User: The target is cytidine deaminase from Haliscomenobacter, and the binder is a 92-residue minibinder.
Target sequence: MVELKLQVEYCCYASTTELPLEYVALLDCAKKALAKSYSPYSGFKVGAAILLEDGTLVQGANQENASYPLCLCAERNALAVANIQHPQQKIKAMAVVAEKDDIFVSPCGACRQVIWENEQRNHAPILMLIQGPKGSVYSFKSIGDLLPFGFSGADLL
Starting binder sequence: GNRIIFRRRDIELIYDRRDDRLFFRRDDERRFVEARLIDREDFPDRTTFSYFLRDGRDEYIFDLMVRGDRAVVTEIYRNGEPIGLFTPVEVQ

Predicted starting complex, target first:
Amino acid sequence: MVELKLQVEYCCYASTTELPLEYVALLDCAKKALAKSYSPYSGFKVGAAILLEDGTLVQGANQENASYPLCLCAERNALAVANIQHPQQKIKAMAVVAEKDDIFVSPCGACRQVIWENEQRNHAPILMLIQGPKGSVYSFKSIGDLLPFGFSGADLL
Amino acid sequence: GNRIIFRRRDIELIYDRRDDRLFFRRDDERRFVEARLIDREDFPDRTTFSYFLRDGRDEYIFDLMVRGDRAVVTEIYRNGEPIGLFTPVEVQ
Repeated sequence: MVELKLQVEYCCYASTTELPLEYVALLDCAKKALAKSYSPYSGFKVGAAILLEDGTLVQGANQENASYPLCLCAERNALAVANIQHPQQKIKAMAVVAEKDDIFVSPCGACRQVIWENEQRNHAPILMLIQGPKGSVYSFKSIGDLLPFGFSGADLL
Repeated sequence: GNRIIFRRRDIELIYDRRDDRLFFRRDDERRFVEARLIDREDFPDRTTFSYFLRDGRDEYIFDLMVRGDRAVVTEIYRNGEPIGLFTPVEVQ
């Protein structure tokens, strides 16, 4: 028996002060997307924004359904729009924020898998900027840091 | 340097840090035209500006974010259509 360890490296910014301006702009874009949330059942609004390689910004916001398995997270619909409207652009970064400002806006496991699939399709990591509590921002170089041993299409081939 | 230069597609912008003035031209033109500052908002860690310009038939809004000696164009709207975020190509 061999015991192994996996390390995750990430950054926590106490505020946007040290964050590069383009990523401050991406977070602001995600915050503006909160107004586009449809969340009548939970009241929990989530906004997302994607920065494409050419500078194009794409928004997403959660869309709830009375049948809860049909709810779509902000990240998922932002990625779907980006892929449909800009199919040849690489995704540089994604920001995720919530209206509640005192939480870490953790993507659910399904959304992590959706982002992971898009990273494979992207052939380059997608920088994740995730709202944390008290104005903090968490930065992960790849969604793989939040989904160790993620399920890949290569595993099916 | 005091002048931050942005180029994207057929658009060139020059932001002057000394007086917060923004200059615009198309790639095929020799002269710059000044865009008019229409909004400013101060945050603890940055300032945002919006500029307006009419150039022939086209109307532009330029959204800029500035912190110290760094700047980013957060959006350009041409006739209401967004063009995207631009980072500087040169500082003079």
Every structure and binding verdict here is computed, not measured in a laboratory. The starting design is the first lead. In the first round it takes D45Q/L85A, one mutation in a loop and one in strand 8. Does this variant represent an improvement in binding to the target?

Model: No, a large regression is predicted, so the starting design stays the current lead. There, the binder's Asp45 hydrogen-bonds to the target's Thr16 and rests against Thr17, while Leu85 pairs backbone to backbone with Gly55 and covers Leu57. The model finds no reliable placement for either replacement. Ala85 offers much less nonpolar surface, which may contribute, but the round cannot separate the two mutations.

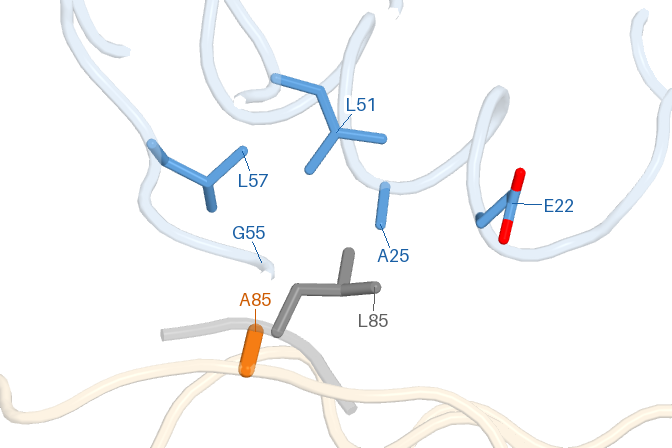
Close-up of L85A, with the old side chain gray, the new one orange and target residues Glu22, Ala25, Leu51, Gly55 and Leu57 blue; the variant is laid onto the earlier design's pose. Each close-up shows one of several predicted models, with close polar atoms joined by dashes; the description keeps to bonds found in a majority of the models.

User: Next is L85F alone, on the same lead. Is it a stronger binder?

Model: No, it is predicted to bind about as well, and the lead stays. Phe85 keeps the backbone pairing with the target's Gly55 and spreads over Glu22, Ala25, Leu51, Gly55 and Leu57, where Leu85 touched mainly Leu57. A large nonpolar side chain seems to suit this patch, yet the extra contacts bring no predicted gain.

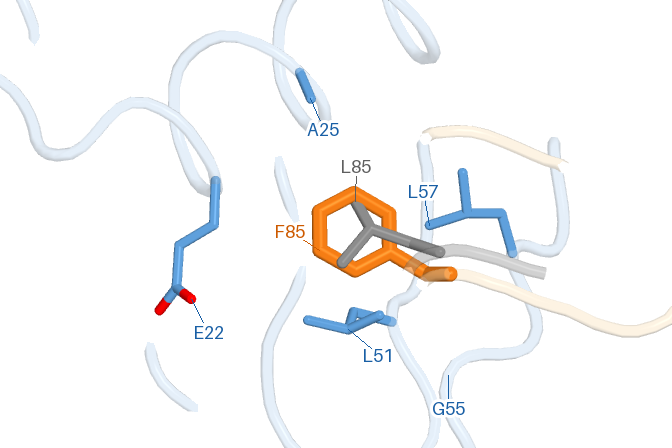
Close-up of L85F beside target residues Glu22, Ala25, Leu51, Gly55 and Leu57.

User: Now R8Y/R67L, in strands 1 and 6. Does that variant bind the target more tightly than the current lead does?

Model: No, just as tightly, by the prediction, so the lead is unchanged. Arg8 had a salt bridge and a backbone hydrogen bond to the target's Asp54; Tyr8 makes no steady contact. Arg67 had hydrogen-bonded to the backbone of Thr16, Thr17 and Leu19 and lain against Leu21. Leu67 keeps only nonpolar contact, with Thr17 and Leu21. The binder's Arg70 gains Leu21 as Met65 loses it. The contacts don't show why such losses cost nothing overall.

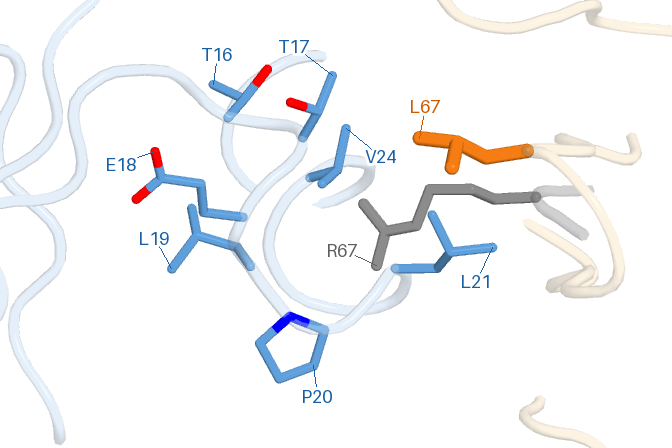
Close-up of R67L with target residues Thr16, Thr17, Glu18, Leu19, Pro20, Leu21 and Val24.

User: The next round puts M65Y/E75M, in strands 6 and 7, on the starting design. Will the target be bound less tightly?

Model: No, more tightly, according to the prediction, and this variant becomes the current lead. Met65 touched the target's Leu21, Val24 and Ala25. Tyr65 keeps Val24 and Ala25, gives up Leu21, and adds both contact and a hydrogen bond to Asp28. Tyr's polar hydroxyl probably helps beside that acid, which Met could not hydrogen-bond in this way. Met75 only grazes Leu57, where Glu75 had no steady contact. Its share of the gain remains unknown.

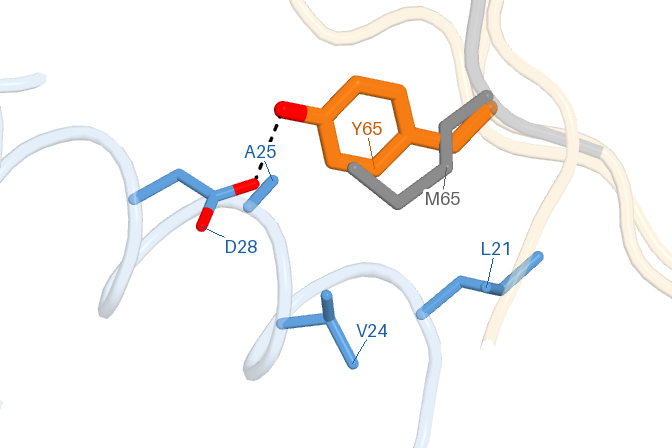
Close-up of M65Y with target residues Leu21, Val24, Ala25 and Asp28.

User: On that new lead, consider N79D, in a loop. Is it an improvement in binding?

Model: Yes, a large improvement is predicted, and N79D joins the lead. Neither Asn79 nor Asp79 steadily touches the target, so direct contact cannot explain it. Elsewhere on the binder, Arg8 now reaches the target's Gly55, Pro82 covers Leu57, and Ile83 forms a backbone pairing with Leu57. The mutation may act indirectly, by settling the binder's own structure, but the contacts don't prove that.

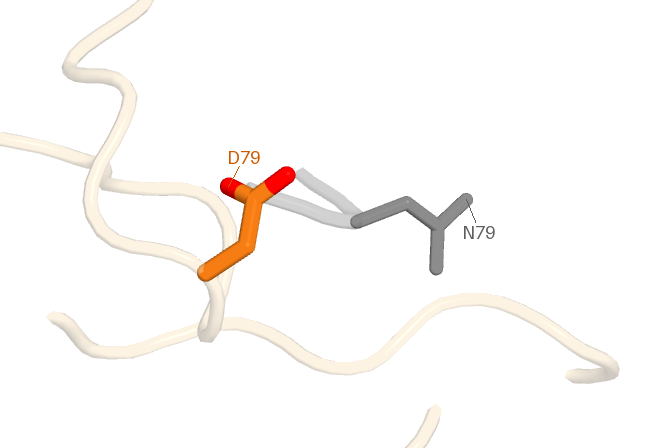
Close-up of N79D, with the old binder laid onto the new pose and no target residue close enough to be drawn.

User: Then Y65I/I83L, in strands 6 and 8. Is this variant a stronger binder than the current lead?

Model: No, it is predicted to be a weaker binder, so the lead stays. Tyr65 had touched the target's Val24, Ala25 and Asp28 and hydrogen-bonded to Asp28. Ile65 meets only Leu21 and Ala25. Leu83 loses the backbone pairing with Leu57. Ile's side chain cannot hydrogen-bond to Asp28, a plausible part of the cost, though the mutations came together. Asp45 also loses its hydrogen bond to Thr16.

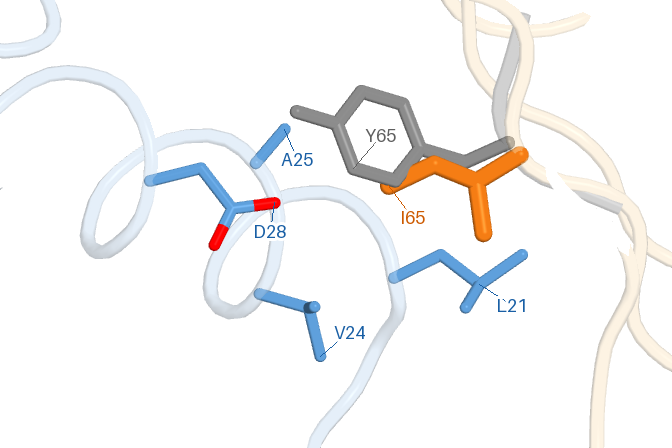
Close-up of Y65I with target residues Leu21, Val24, Ala25 and Asp28.

User: What about R70H/V72W, both in strand 7? Does the variant bind more tightly than the lead?

Model: No, far less tightly in the prediction, and the lead is kept. Val72 had sat against the target's Leu21 and Glu22, while Arg70 made only slight contact with Leu21. Neither new residue gets a dependable position in the model. Trp is much larger than Val and may not fit, but R70H was changed too, so the blame can't be assigned.

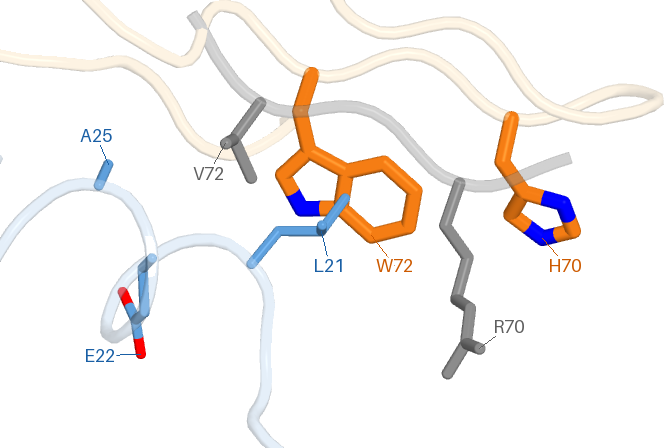
Close-up of V72W and R70H with target residues Leu21, Glu22 and Ala25.

User: R8F is a single mutation in strand 1. Will the target be bound less tightly after it?

Model: Yes, less tightly, the model predicts, so R8F is not carried forward. In the lead, Arg8 hydrogen-bonds to the backbone of the target's Asp54 and to Thr56, and rests on Gly55. Phe8 still touches Gly55 and Thr56 but has no side-chain group for those hydrogen bonds, which likely matters. The binder's Arg9 also loses its salt bridge with Asp54.

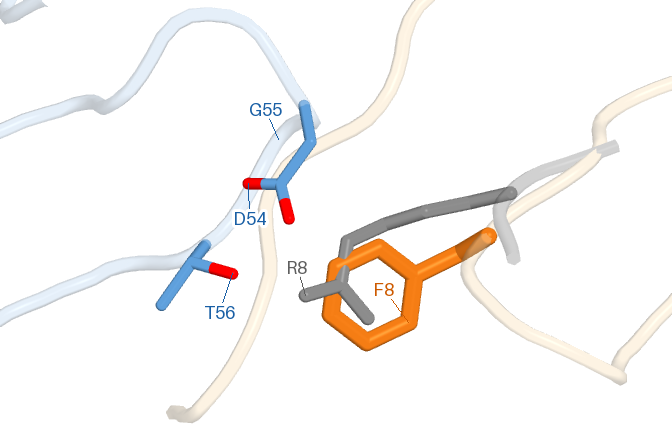
Close-up of R8F with target residues Asp54, Gly55 and Thr56.

User: Next door, in a loop, is R9N. Is that an improvement in binding?

Model: No; predicted binding is neither better nor worse, and the lead stands. Arg9 made a salt bridge with the target's Asp54 and a hydrogen bond to Thr56, whereas the shorter, uncharged Asn9 has no steady contact. Asp45 also drops its hydrogen bond to Thr16. Arg9's contacts seem dispensable here, perhaps because Arg8 serves the same patch.

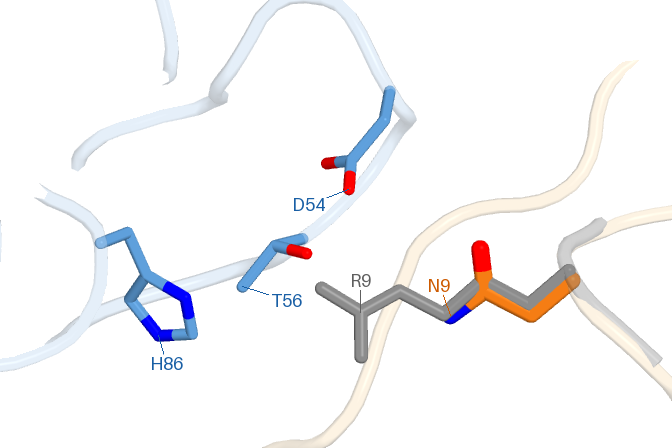
Close-up of R9N with target residues Asp54, Thr56 and His86.

User: Returning to the loop at position 45, is the D45I variant a stronger binder?

Model: No, it is predicted to be a much weaker binder, and the lead keeps Asp45. Asp45 hydrogen-bonds to the target's Thr16 and touches Thr16 and Thr17; Ile45 touches only Thr17. Its nonpolar side chain cannot replace the hydrogen bond. Yet R9N lost that same bond at no predicted cost, so the contacts don't fully explain so large a drop.

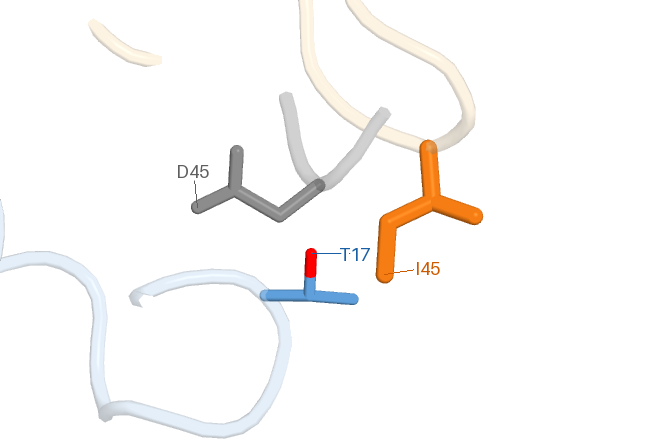
Close-up of D45I with target residue Thr17, the old binder laid onto the new pose.

User: Now T74Y/G80Q, in strand 7 and a loop. Does it bind the target more tightly than the current lead?

Model: No, far less tightly, by the prediction, so neither mutation is kept. Thr74 lay against the target's Leu57. Tyr74 reaches Cys29, Lys32 and Leu57, and Gln80 adds a hydrogen bond from its backbone to Lys36, where Gly80 had slight contact with Lys36 and Gln59. More contacts thus accompany a worse result. Tyr's bulk may strain the fit, but the pair can't be untangled.

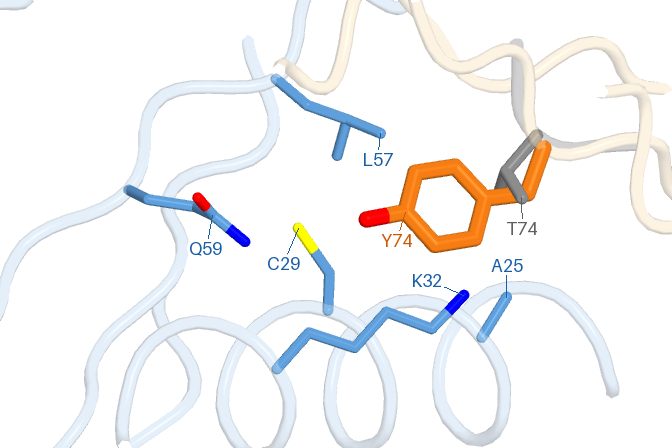
Close-up of T74Y with target residues Ala25, Cys29, Lys32, Leu57 and Gln59.

User: R8A/L85G alters strands 1 and 8 together. Will the target be bound less tightly?

Model: Yes, much less tightly, on the model's prediction, and the lead remains. Arg8 supplied hydrogen bonds to the target's Asp54 backbone and Thr56; Leu85 covered Glu22 and Leu57 and paired with Gly55's backbone. The model places neither Ala8 nor Gly85 with confidence. Both replacements strip away side chain, a likely handicap, though their separate costs are unknown.

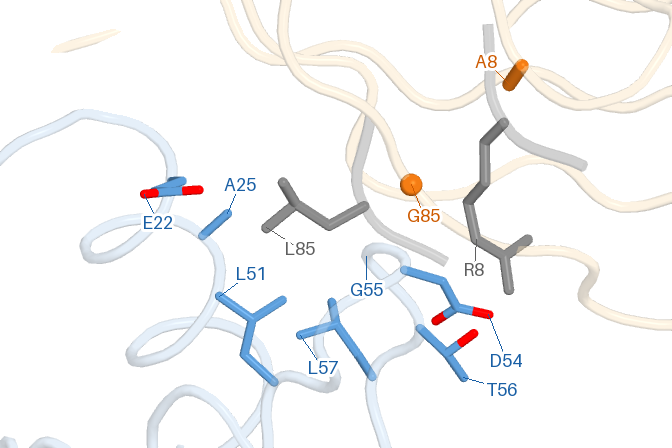
Close-up of L85G and R8A with target residues Glu22, Ala25, Leu51, Asp54, Gly55, Thr56 and Leu57.

User: R8E keeps a charge at position 8 but reverses it. Is this an improvement?

Model: No, a regression is predicted, and Arg8 stays in the lead. Glu8 touches the target's Asp54 but loses the hydrogen bonds to Asp54's backbone and Thr56, along with the contact at Gly55. Placing one negative charge against another is probably unfavorable.

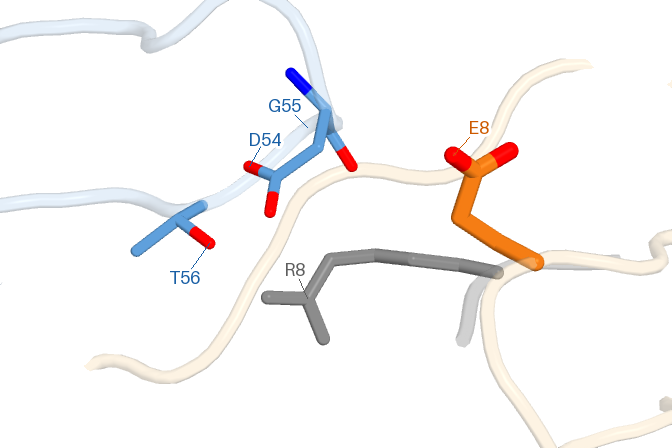
Close-up of R8E with target residues Asp54, Gly55 and Thr56.

User: What of R46E/R70K, in strands 5 and 7? Is it a stronger binder?

Model: No, it is expected to bind about as well, so the lead is unchanged. Arg46 touched the target's Val24 and formed a salt bridge with Asp28; Glu46 lies against Leu21 instead. Lys70 has the same slight contact with Leu21 as Arg70. Tyr65 gains Leu21, while Asp45 loses its hydrogen bond to Thr16 and its contact with Thr17. The Arg46 salt bridge may contribute little, although two mutations came together.

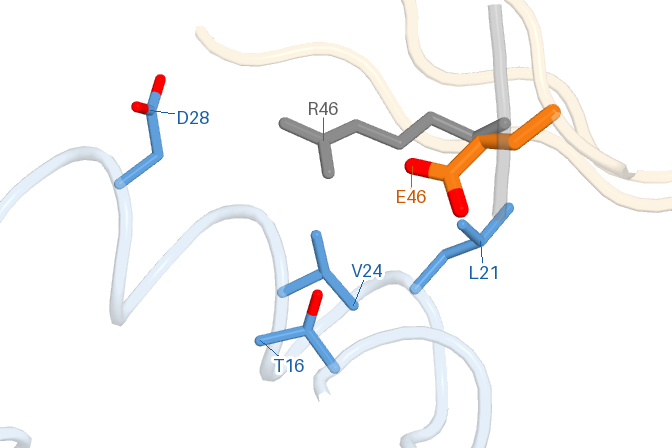
Close-up of R46E with target residues Thr16, Leu21, Val24 and Asp28.

User: R67W is a single mutation in strand 6. Does it bind more tightly than the lead does?

Model: No, far less tightly, the prediction says, and Arg67 is retained. Arg67 hydrogen-bonds to the backbone of the target's Thr16 and Leu19 and covers Leu21; Trp67 keeps only Leu21. Since Leu67 also lacked those bonds in the neutral R8Y/R67L round, Trp's bulk may be part of the problem.

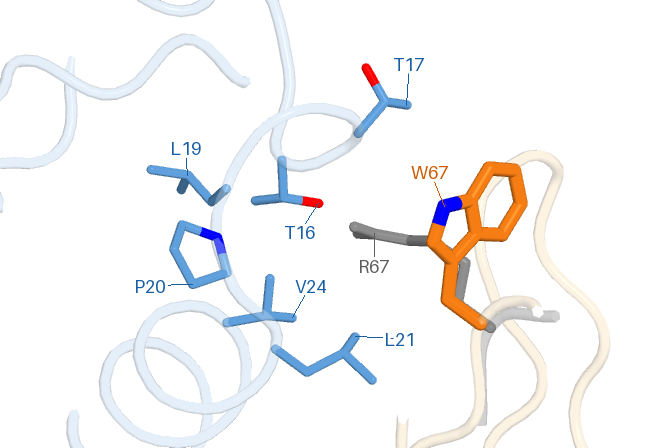
Close-up of R67W with target residues Thr16, Thr17, Leu19, Pro20, Leu21 and Val24.

User: Position 46 again, this time R46Y alone. Will the target be bound less tightly?

Model: No, equally tightly, as predicted, so the lead stays. Tyr46 gives up the salt bridge with the target's Asp28 but touches Leu21 as well as Val24. Its aromatic surface may offset the lost charge pairing.

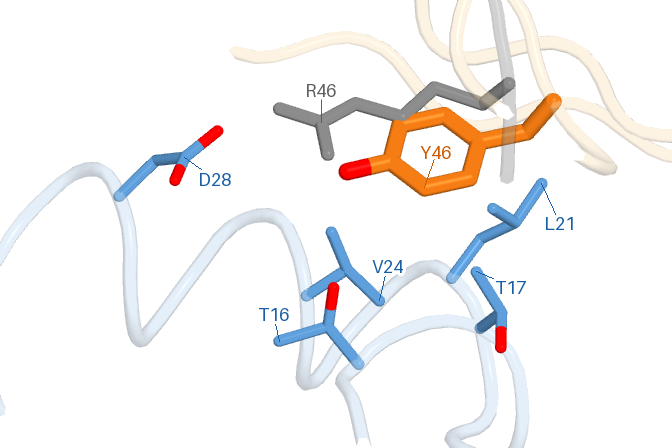
Close-up of R46Y with target residues Thr16, Thr17, Leu21, Val24 and Asp28.

User: And T48V/L64A, in strands 5 and 6? Does it represent an improvement in binding?

Model: Yes, an improvement is predicted, and the pair enters the lead. None of the old or new side chains steadily touches the target. The one gained contact is a hydrogen bond from the binder's Arg46 to Thr16. An effect within the binder is possible, but the contacts neither establish it nor separate the two mutations.

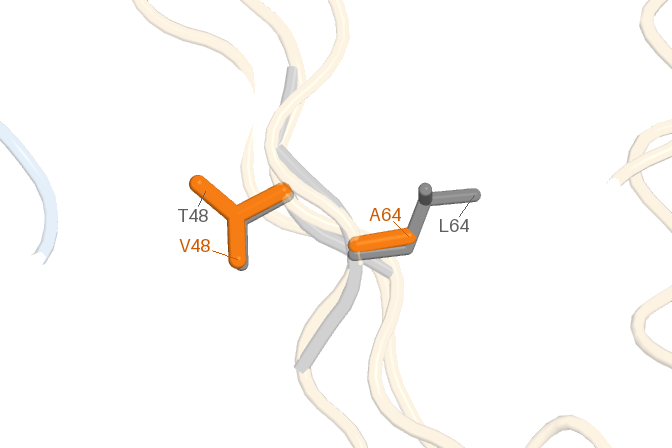
Close-up of T48V and L64A, with no target residue close enough to be drawn.

User: Which design finishes as the overall best?

Model: The last lead, carrying T48V/L64A/M65Y/E75M/N79D. It is predicted to bind far better than the starting design.
Final binder sequence: GNRIIFRRRDIELIYDRRDDRLFFRRDDERRFVEARLIDREDFPDRTVFSYFLRDGRDEYIFDAYVRGDRAVVTMIYRDGEPIGLFTPVEVQ

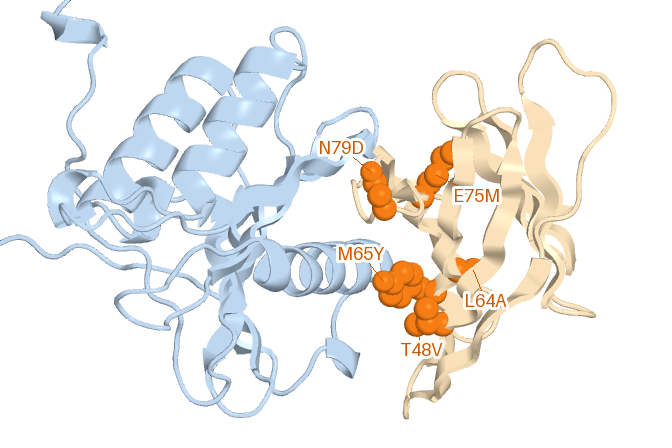
The whole final complex, with the target pale blue, the binder pale orange and the side chains that differ from the start shown as orange spheres.

User: What, then, does this target want from a binder?

Model: The predictions favor Arg8 at the target's Asp54, Gly55 and Thr56: in the improved lead, Phe and Glu each do worse there. Near Thr16 and Thr17, they favor a polar, acidic Asp45 over Ile. Arg67 suits the backbone around Leu19 and the side of Leu21, and Trp should be avoided.

At position 65, Tyr looks best, touching Ala25 and hydrogen-bonding to Asp28; the evidence against Met and Ile comes from paired mutations. Position 85 needs a sizeable nonpolar side chain over Leu57: Leu works and Phe matched it in the starting design, while Ala and Gly failed in pairs. Val72 and Thr74 are best left modest in size, though the Trp and Tyr tests were also paired. Positions 9 and 46 look more tolerant.

Finally, contact isn't everything. N79D brings a large predicted gain without touching the target, so residues outside the interface deserve attention too.